Mutations in a minibinder against a Mobiluncus substrate-binding domain-containing protein

The binder covers a surface made of a helix, neighbouring strands and exposed loops on a substrate-binding domain-containing protein from uncultured Mobiluncus sp. The target sequence may represent one domain of that protein. All structures and outcomes below are unverified predictions from a structural model, not measurements.

Target sequence: MWGRRHIAIIGGDETYTAATDRTKGALEALSKLGIEPAGPIRYDKWDEGWGRAATRLLLDQGVKFDAVVCQNNQLARGCIDVLKQQGLRIPDDVAVIGHDNWSLLTSSSRPALTSIDNETETIGRCAARF

Starting binder sequence: SEAHRAFVRQMAEDLQEEERQFRQSIMERIRKEEEANPGDEEKRQKFLQDAQREVDRFQTYLLARRLIILGLSN

Computed backbone of the complex, before any changes:
């Protein structure tokens, strides 16, 4: 049953431990399900532009996937944009799973810890609609 | 079947609530630490480092749970 899912991964900036840790976590989860990631894992900036470009590369290479794990929510937004432009329904044709960029250490100010990201809510609902 | 779809939807709703509770727990613990040790930047940074490790572990757990829900869908 699990072997029928094709899950691609889009990574952020590889020079950050966040990217390598999230890849390790995703690969561990997939391994427990008996699945290898669909296509190559590519890394670049933590922004929507790379999310769009990485998604286009998956499509252009003919990688078969029915879900994409994006290492942050900006990447997921870009991924969603491209998939919708191709006429694909989310999550019905392709599910997109983001990652909350909840960093407690990047702020020396206390208010940054309370930020609420509406994109996180949307992406979570996309995964849950399955 | 409808029962299966309802079960999967309930799993997703439960996970969403678990995530909300975890966020609230982390924020409340940070608030209490700052109240207990006002101005102690060394203690604040150590506390935030420990909390960040918990956040990272929780995010990995969320991913695994979401993949399980995805595999049960359809």
């Amino acid at each position: 049953m699990w072997g029928r899912r094709h899950i691609a991964i889009i990574g952020g900036d590889e020079t950050y431990t966040a990217a390598t840790d999230r890849t390790k976590g995703a690969l561990e989860a997939l391994s427990k399900l008996g699945i290898e990631p669909a296509g190559p894992i590519r890394y670049d900036k933590w922004d929507e532009g790379w999310g769009r470009a990485a998604t286009r590369l998956l499509l252009d290479q003919g990688v078969k996937f029915d879900a994409v794990v994006c290492q942050n929510n900006q990447l997921a937004r870009g991924c969603i944009d491209v998939l919708k432009q191709q006429g694909l329904r989310i999550p019905d044709d392709v599910a997109v799973i983001g990652h909350d960029n909840w960093s407690l250490l990047t702020s020396s100010s206390r208010p940054a810890l309370t930020s609420i990201d509406n994109e996180t809510e949307t992406i979570g609902r996309c995964a849950a609609r399955f | 079947s409808e029962a299966h779809r309802a079960f999967v939807r309930q799993m997703a709703e439960d996970l969403q609530e678990e995530e909300r509770q975890f966020r609230q727990s982390i924020m409340e613990r940070i608030r209490k630490e700052e109240e207990a040790n006002p101005g102690d930047e060394e203690k604040r940074q150590k506390f935030l480092q420990d909390a960040q490790r918990e956040v990272d572990r929780f995010q990995t757990y969320l991913l695994a749970r979401r993949l399980i829900i995805l595999g049960l869908s359809n």

The binder has 74 residues and two helices. Helix 1 lies against target Trp102, Leu104 and Arg110, while helix 2 runs from target Leu105 past His99 to Leu33 and Phe130. Each variant mutates the template, meaning the best binder so far, and is compared with it.

1. The first variant combines Glu34Ile and Ile68Met, and predicted binding worsens. In the template, binder Glu34 on helix 1 forms a salt bridge with target Arg110, and binder Ile68 on helix 2 rests against target Leu33. Isoleucine cannot keep the charge pair, and methionine is a more flexible packing partner. The variant cannot be placed reliably, and either change could be responsible.

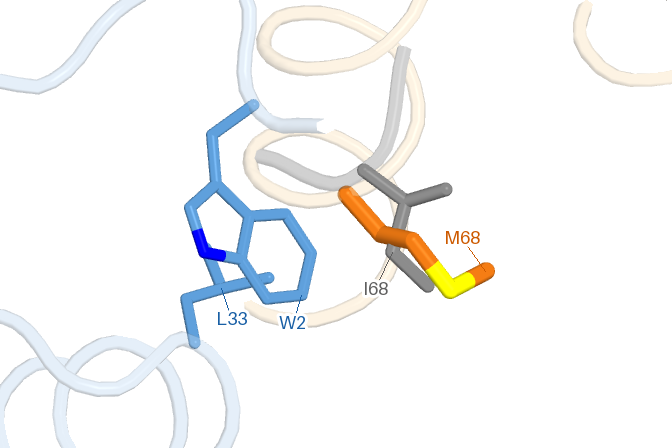
Ile68Met near target Trp2 and Leu33, with the old side chain gray, the new one orange and target residues blue. The close-ups each come from a single predicted structure, whose polar contacts are dashed; the text goes by what most predictions agree on, which may be fewer bonds.

2. With Ala64Gln, binding is probably tighter than in the template. Binder Ala64, on helix 2, only grazes target Ala29. Glutamine packs against target Gly25 and Ala29 and hydrogen-bonds to Glu28 and the Gly25 backbone. These small target residues appear to leave room for a long polar side chain. The pose shifts, adding contacts from binder Leu67 to target Ala26 and binder Leu70 to target Arg4. This variant becomes the template.

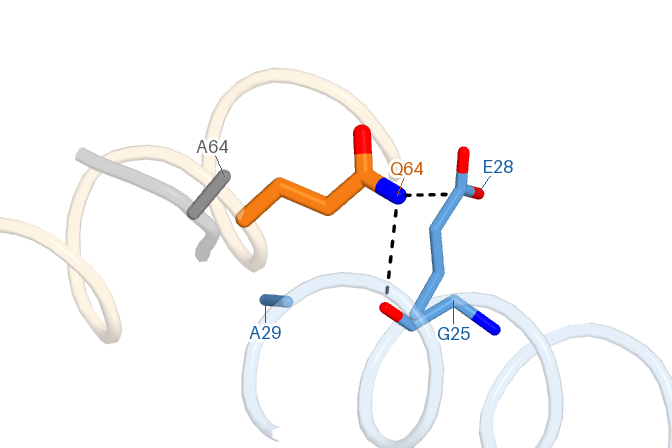
Ala64Gln with target Gly25, Glu28 and Ala29.

3. Arg23Thr with Leu62Phe renders the binder much less potent in predicted binding. Binder Arg23, on helix 1, forms a salt bridge with target Asp100 and lies against Trp102 and Leu113, whereas binder Leu62 only brushes Trp102. Threonine lacks arginine's charge and reach, a plausible cost, although the added phenylalanine may also matter. No dependable pose emerges.

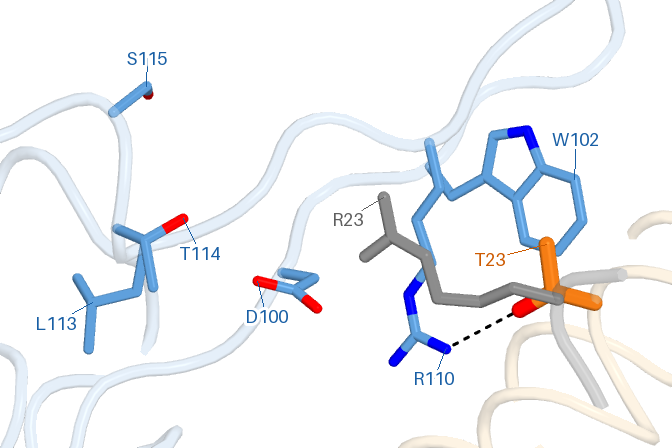
Arg23Thr with target Asp100, Trp102, Arg110 and Leu113.

4. For the Met27Glu, Gln64Ala variant, predicted affinity falls. Binder residue 27 trades methionine's hydrophobic contact with target Leu113 for glutamate against Ala112. Alanine at binder position 64 gives up both hydrogen bonds to the target helix, and the pose shifts. The result agrees with variant 2 on the value of glutamine, though the new charge may contribute.

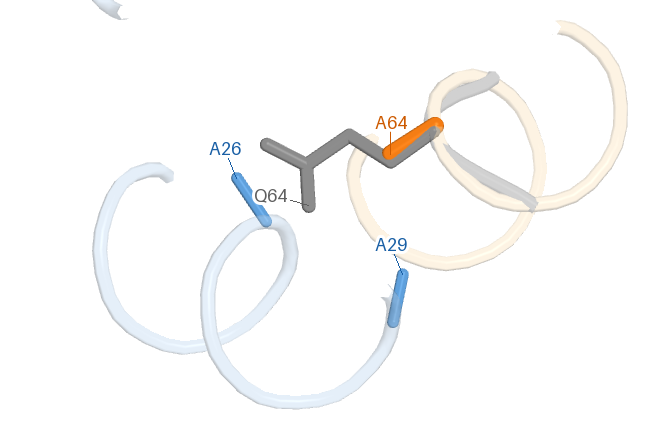
Gln64Ala near target Ala26 and Ala29, with the old binder laid onto the new pose.

5. The Asn74Arg variant, modelled with the target, is seemingly a much weaker binder. The binder's terminal asparagine scarcely reaches target Gly3, and arginine makes only glancing contact with Trp2 and Gly3. Elsewhere, binder Arg23 loses target Leu113 and binder Leu67 loses target Ile7. Repulsion from nearby target Arg4 and Arg5 is conceivable, but the contacts do not explain so large a drop.

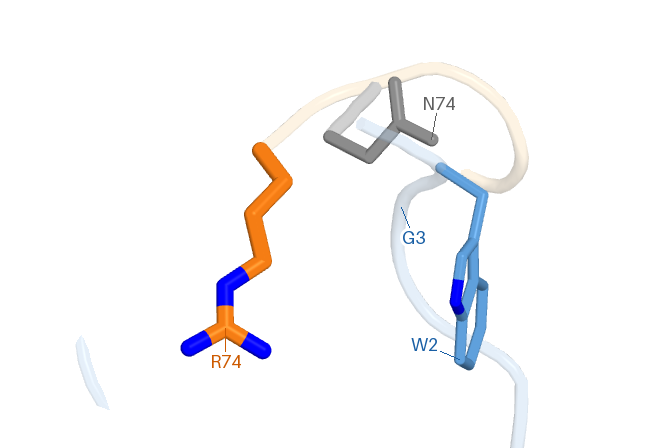
Asn74Arg near target Trp2 and Gly3, with the old binder laid onto the new pose.

6. For Arg23Ala with Gln49Val, the predicted verdict is an impaired binder. Binder Ala23 still touches target Trp102 but loses the Asp100 salt bridge and the Leu113 contact. On helix 2, binder Val49 hardly reaches target Leu105, against which glutamine packs. Both side chains are shorter, and a new contact between binder Leu63 and target Val69 apparently fails to compensate.

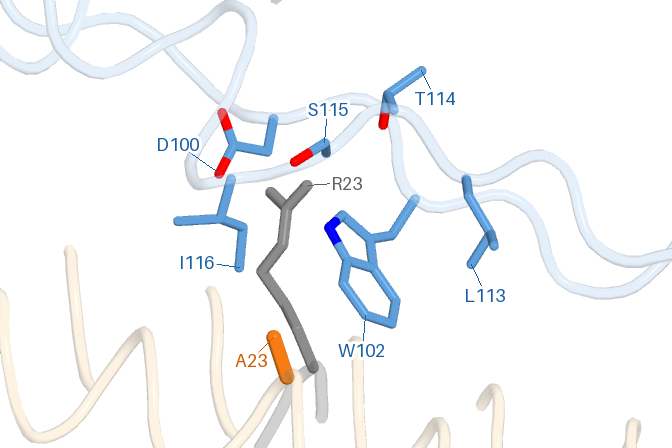
Arg23Ala with target Asp100, Trp102 and Leu113.

7. The next variant pairs Arg23Ala with Ala51Gly, and predicted binding worsens. Binder Ala23 again forfeits the salt bridge and now merely skims target Leu113. Binder residue 51 stays marginal to target Leu104, but glycine may destabilize helix 2. Binder Gln59 also loses target Trp102. The mutation shared with variant 6 casts suspicion on removing arginine, without isolating it.

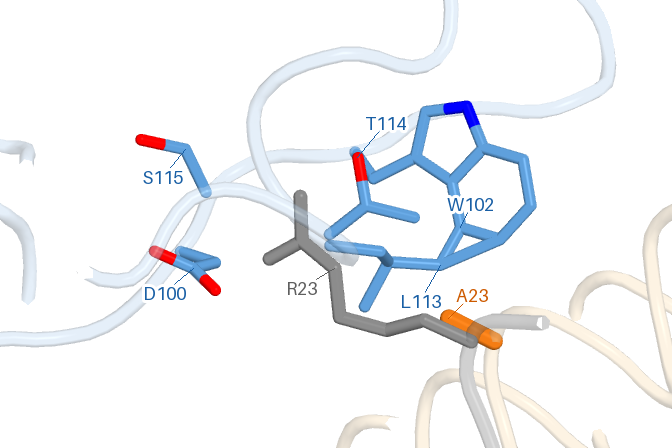
Arg23Ala with target Asp100, Trp102 and Leu113 to Ser115.

8. With Ala51Ile and Gln59Met, binding is probably far looser. Binder Ala51 is peripheral, but binder Gln59, midway along helix 2, packs against target His99 and Trp102 and hydrogen-bonds to the Asp100 backbone. Methionine has similar length without the amide that makes this bond. That loss is a reasonable suspect, although the variant has no trustworthy pose in which to check it.

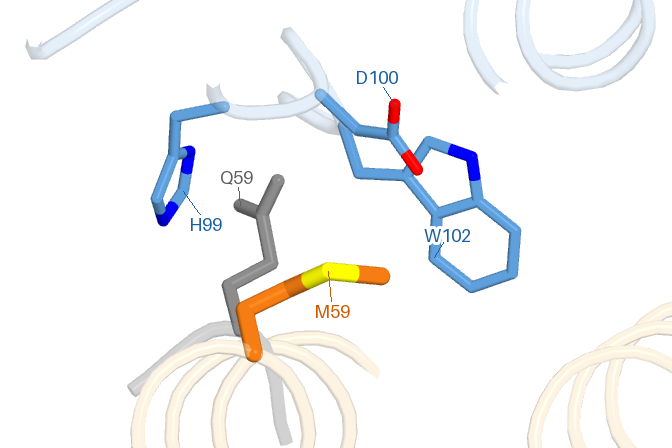
Gln59Met with target His99, Asp100 and Trp102.

9. Leu70Gln with Ser73Ala renders the binder far less potent in predicted binding. Near the end of helix 2, binder Leu70 packs against target Arg4, Ile97 and Phe130, and binder Ser73 against Trp2 and Phe130. Both also make backbone hydrogen bonds, which need no particular side chain. The complex becomes uncertain, perhaps because a polar amide suits the largely hydrophobic site at position 70 poorly.

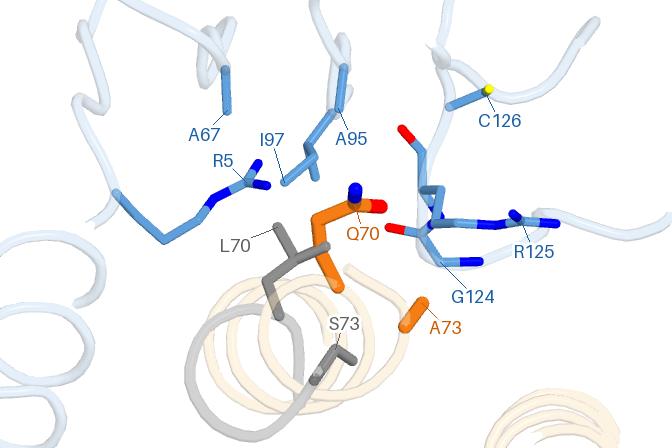
Leu70Gln and Ser73Ala with target Arg5, Ala67, Ala95 and Ile97.

10. For the Arg23Leu, Leu48Ile variant, predicted affinity falls sharply. Leucine at binder position 23 offers hydrophobic surface but cannot pair with target Asp100. Isoleucine at binder position 48 changes the shape of a side chain that rests on target Leu105. The model finds no reliable arrangement, and the two effects cannot be separated.

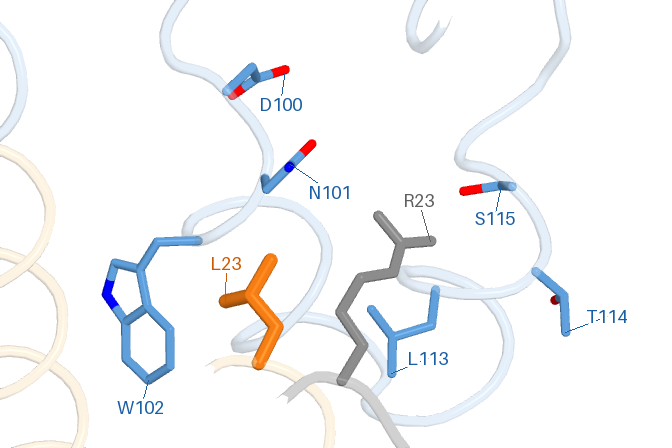
Arg23Leu with target Asp100, Trp102 and Leu113.

11. The Leu63Trp variant appears in the model to be a much weaker binder. Binder Leu63, on helix 2, packs against Ala26 of the target helix. With this mutation alone the binder has no settled position, suggesting that the space cannot accommodate a large, rigid indole.

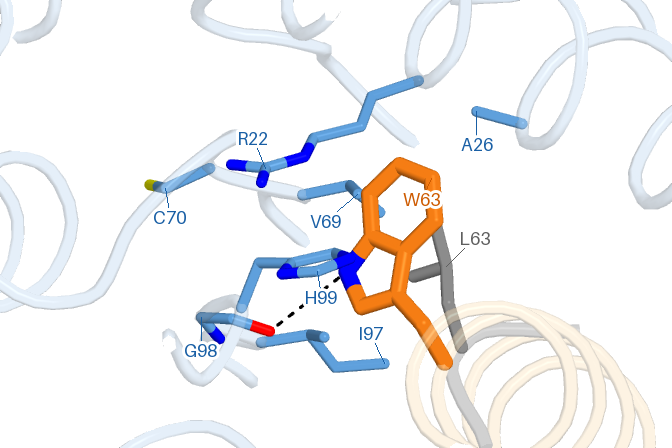
Leu63Trp with target Arg22, Ala26, Val69, Ile97 and His99.

12. For Leu67Ile with Leu70Phe, the predicted verdict is an improved binder. Binder Ile67 keeps target Ala26, Ala29 and Val69, exchanging Ile7 for Leu30 and Ile97. Binder Phe70 keeps target Ile97 and Phe130 and now reaches Arg5, Ile7, Asp66, Ala67 and Ala95, while its backbone hydrogen bond moves from Arg4 to Arg5. The ring seems to cover the hydrophobic strands more fully, though the credit belongs to the pair. Both mutations enter the template.

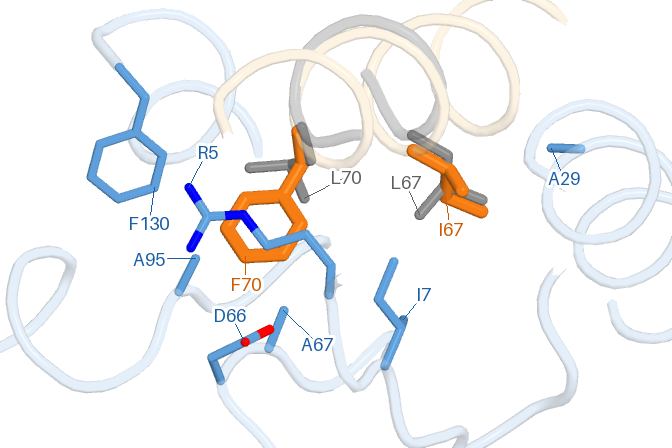
Leu70Phe and Leu67Ile with target Arg5, Ile7, Ala29, Ala67, Ala95 and Phe130.

13. The mutation examined next is Leu72Pro, and predicted binding worsens greatly. Binder Leu72 packs against target Leu33, and proline adds Arg5 and Ile35. However, binder Phe70 loses its backbone hydrogen bond to target Arg5, and binder Thr60 its bond to target His99. Proline lacks a backbone amide hydrogen and probably distorts the end of helix 2, outweighing the added contacts.

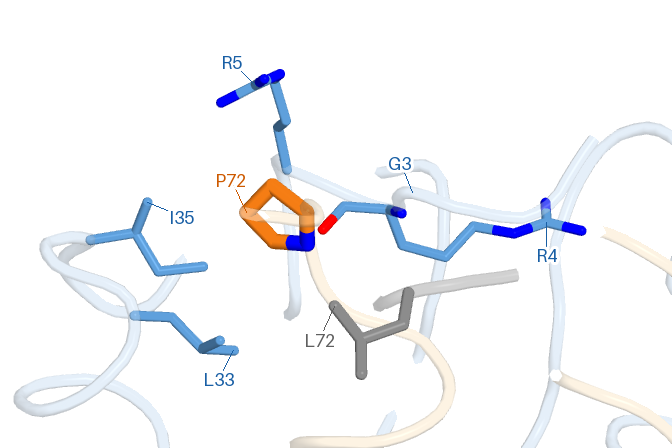
Leu72Pro near target Arg5, Leu33 and Ile35, with the old binder laid onto the new pose.

14. With Arg9Ser and Gln16Phe, binding is probably indistinguishable from the template's. On helix 1, binder Arg9 and Gln16 only graze target Phe130 and Arg125, respectively, and neither replacement makes a lasting contact. Little appears to be at stake at these positions in this pose. The template is retained.

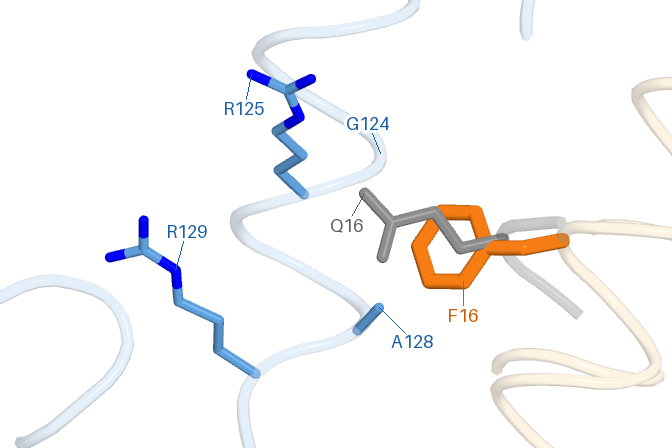
Gln16Phe near target Gly124, Arg125, Ala128 and Arg129.

15. Ile26Val with Leu63Lys renders the binder much less potent in predicted binding. Binder Ile26 only lightly touches target Trp102 and Leu104, whereas binder Leu63 now packs against Val69 and His99. Lysine would bring a charge into this partly hydrophobic site, near target Arg22. That is the likelier liability, but no reliable pose is available and valine is not tested alone.

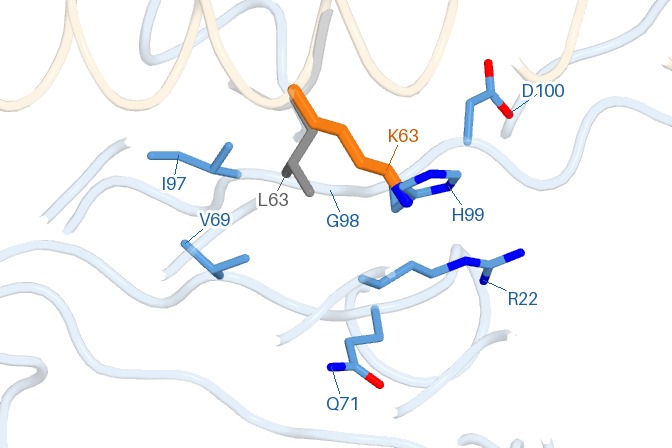
Leu63Lys near target Arg22, Val69, Ile97 and His99, with the variant laid onto the earlier design's pose.

16. For the Thr60Ile, Gly71Ala variant, predicted affinity rises substantially. Binder residue 60 exchanges a hydrogen bond with target His99 for packing against Arg22, whose long side chain offers nonpolar surface. Binder Ala71 rests on target Leu33, which glycine hardly reaches, and alanine may also stabilize helix 2. Binder Arg9 gains a hydrogen bond to the target Phe130 backbone, and binder Ile30 reaches target Pro111. Neither mutation is isolated, and both join the template.

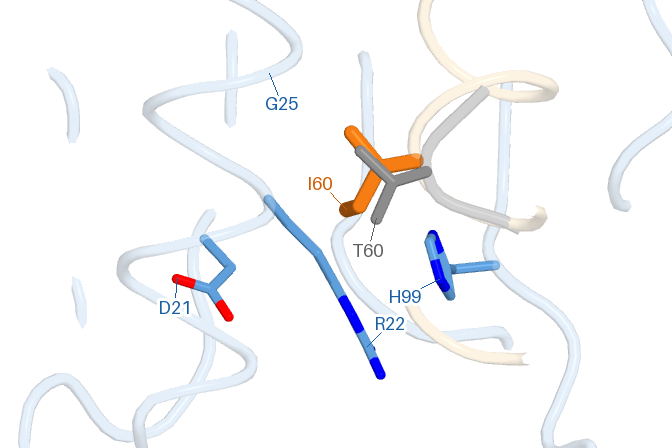
Thr60Ile with target Asp21, Arg22, Gly25 and His99.

17. The Ala51Leu variant, as modelled, is seemingly no different as a binder. Leucine packs against target Leu104, where alanine makes slight contact, and binder Arg23 gains a salt bridge with target Asp117. Meanwhile binder Ile30 loses target Leu104 and Pro111, and binder Arg9 loses its hydrogen bond. Gains and losses appear to cancel, and the template stands.

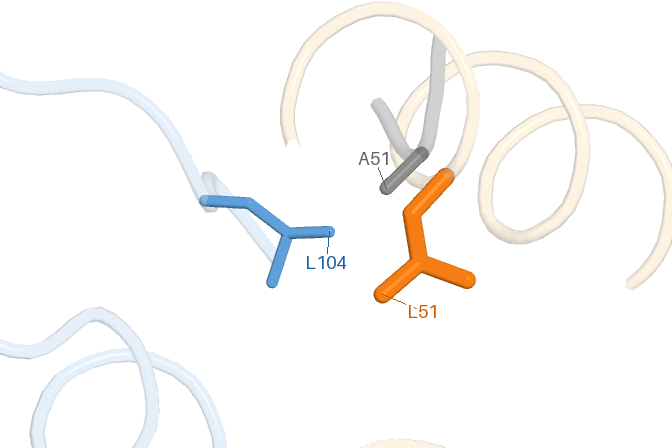
Ala51Leu with target Leu104.

18. For Val8Phe with Ala12Met, the predicted verdict is an equivalent binder. Early in helix 1, binder Phe8 packs against target Phe130, as valine already does. Binder Met12 also reaches Phe130, whereas alanine only brushes target Ala128. Extra bulk around this terminal target residue seems to add little, and the template is unchanged.

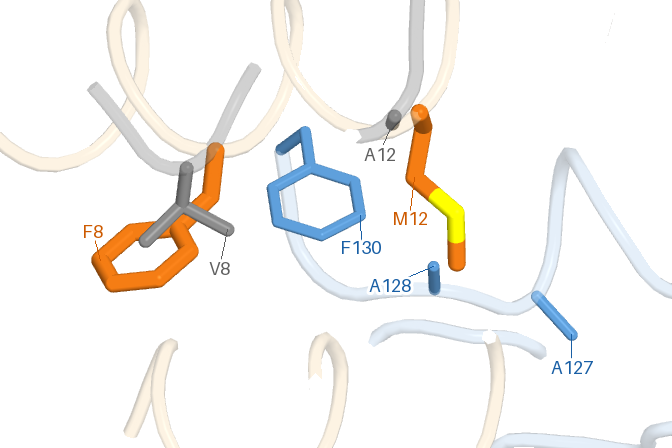
Ala12Met and Val8Phe with target Ala127, Ala128 and Phe130.

The best design overall is variant 16, which carries Thr60Ile, Ala64Gln, Leu67Ile, Leu70Phe and Gly71Ala, all on helix 2. Its interface is modelled with confidence, and it is predicted to bind far better than the starting design.

Final binder sequence: SEAHRAFVRQMAEDLQEEERQFRQSIMERIRKEEEANPGDEEKRQKFLQDAQREVDRFQIYLLQRRIIIFALSN

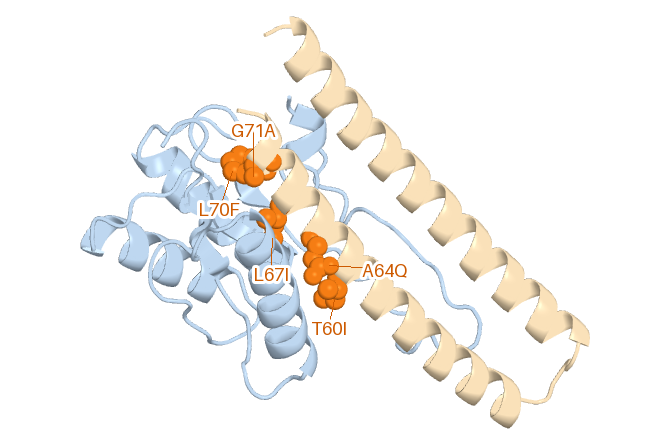
The final complex, with the target pale blue, the binder pale orange and side chains that differ from the start as orange spheres.

Against this target, the predictions favor close hydrophobic packing along the later part of helix 2. The preferred binder residues are isoleucine at 60 against target Arg22, isoleucine at 67 against Ala26, Ala29 and Val69, phenylalanine at 70 over the strands, and alanine at 71 against Leu33. Evidence for these comes from paired mutations. The clearest individual gain is binder Gln64, whose amide bonds to target Glu28 and the Gly25 backbone.

Around target Trp102, Leu104 and Leu105, the predictions favor keeping binder Gln52 and Gln59, which hydrogen-bond to the loop backbone, together with hydrophobic Phe22, Ile30, Leu48 and Val55. They also favor binder Arg23, since every variant replacing it fares worse, albeit always with a second mutation. In the final model it packs against target Trp102 and Leu113 and hydrogen-bonds to Ser115, so its value may extend beyond the earlier salt bridge.

The predictions disfavor tryptophan at binder position 63, proline at 72 and arginine at 74. Less certainly, they disfavor lysine at 63, glutamine at 70 and loss of the amide at 59. Larger side chains at binder positions 8, 12, 16 and 51 bring no predicted gain.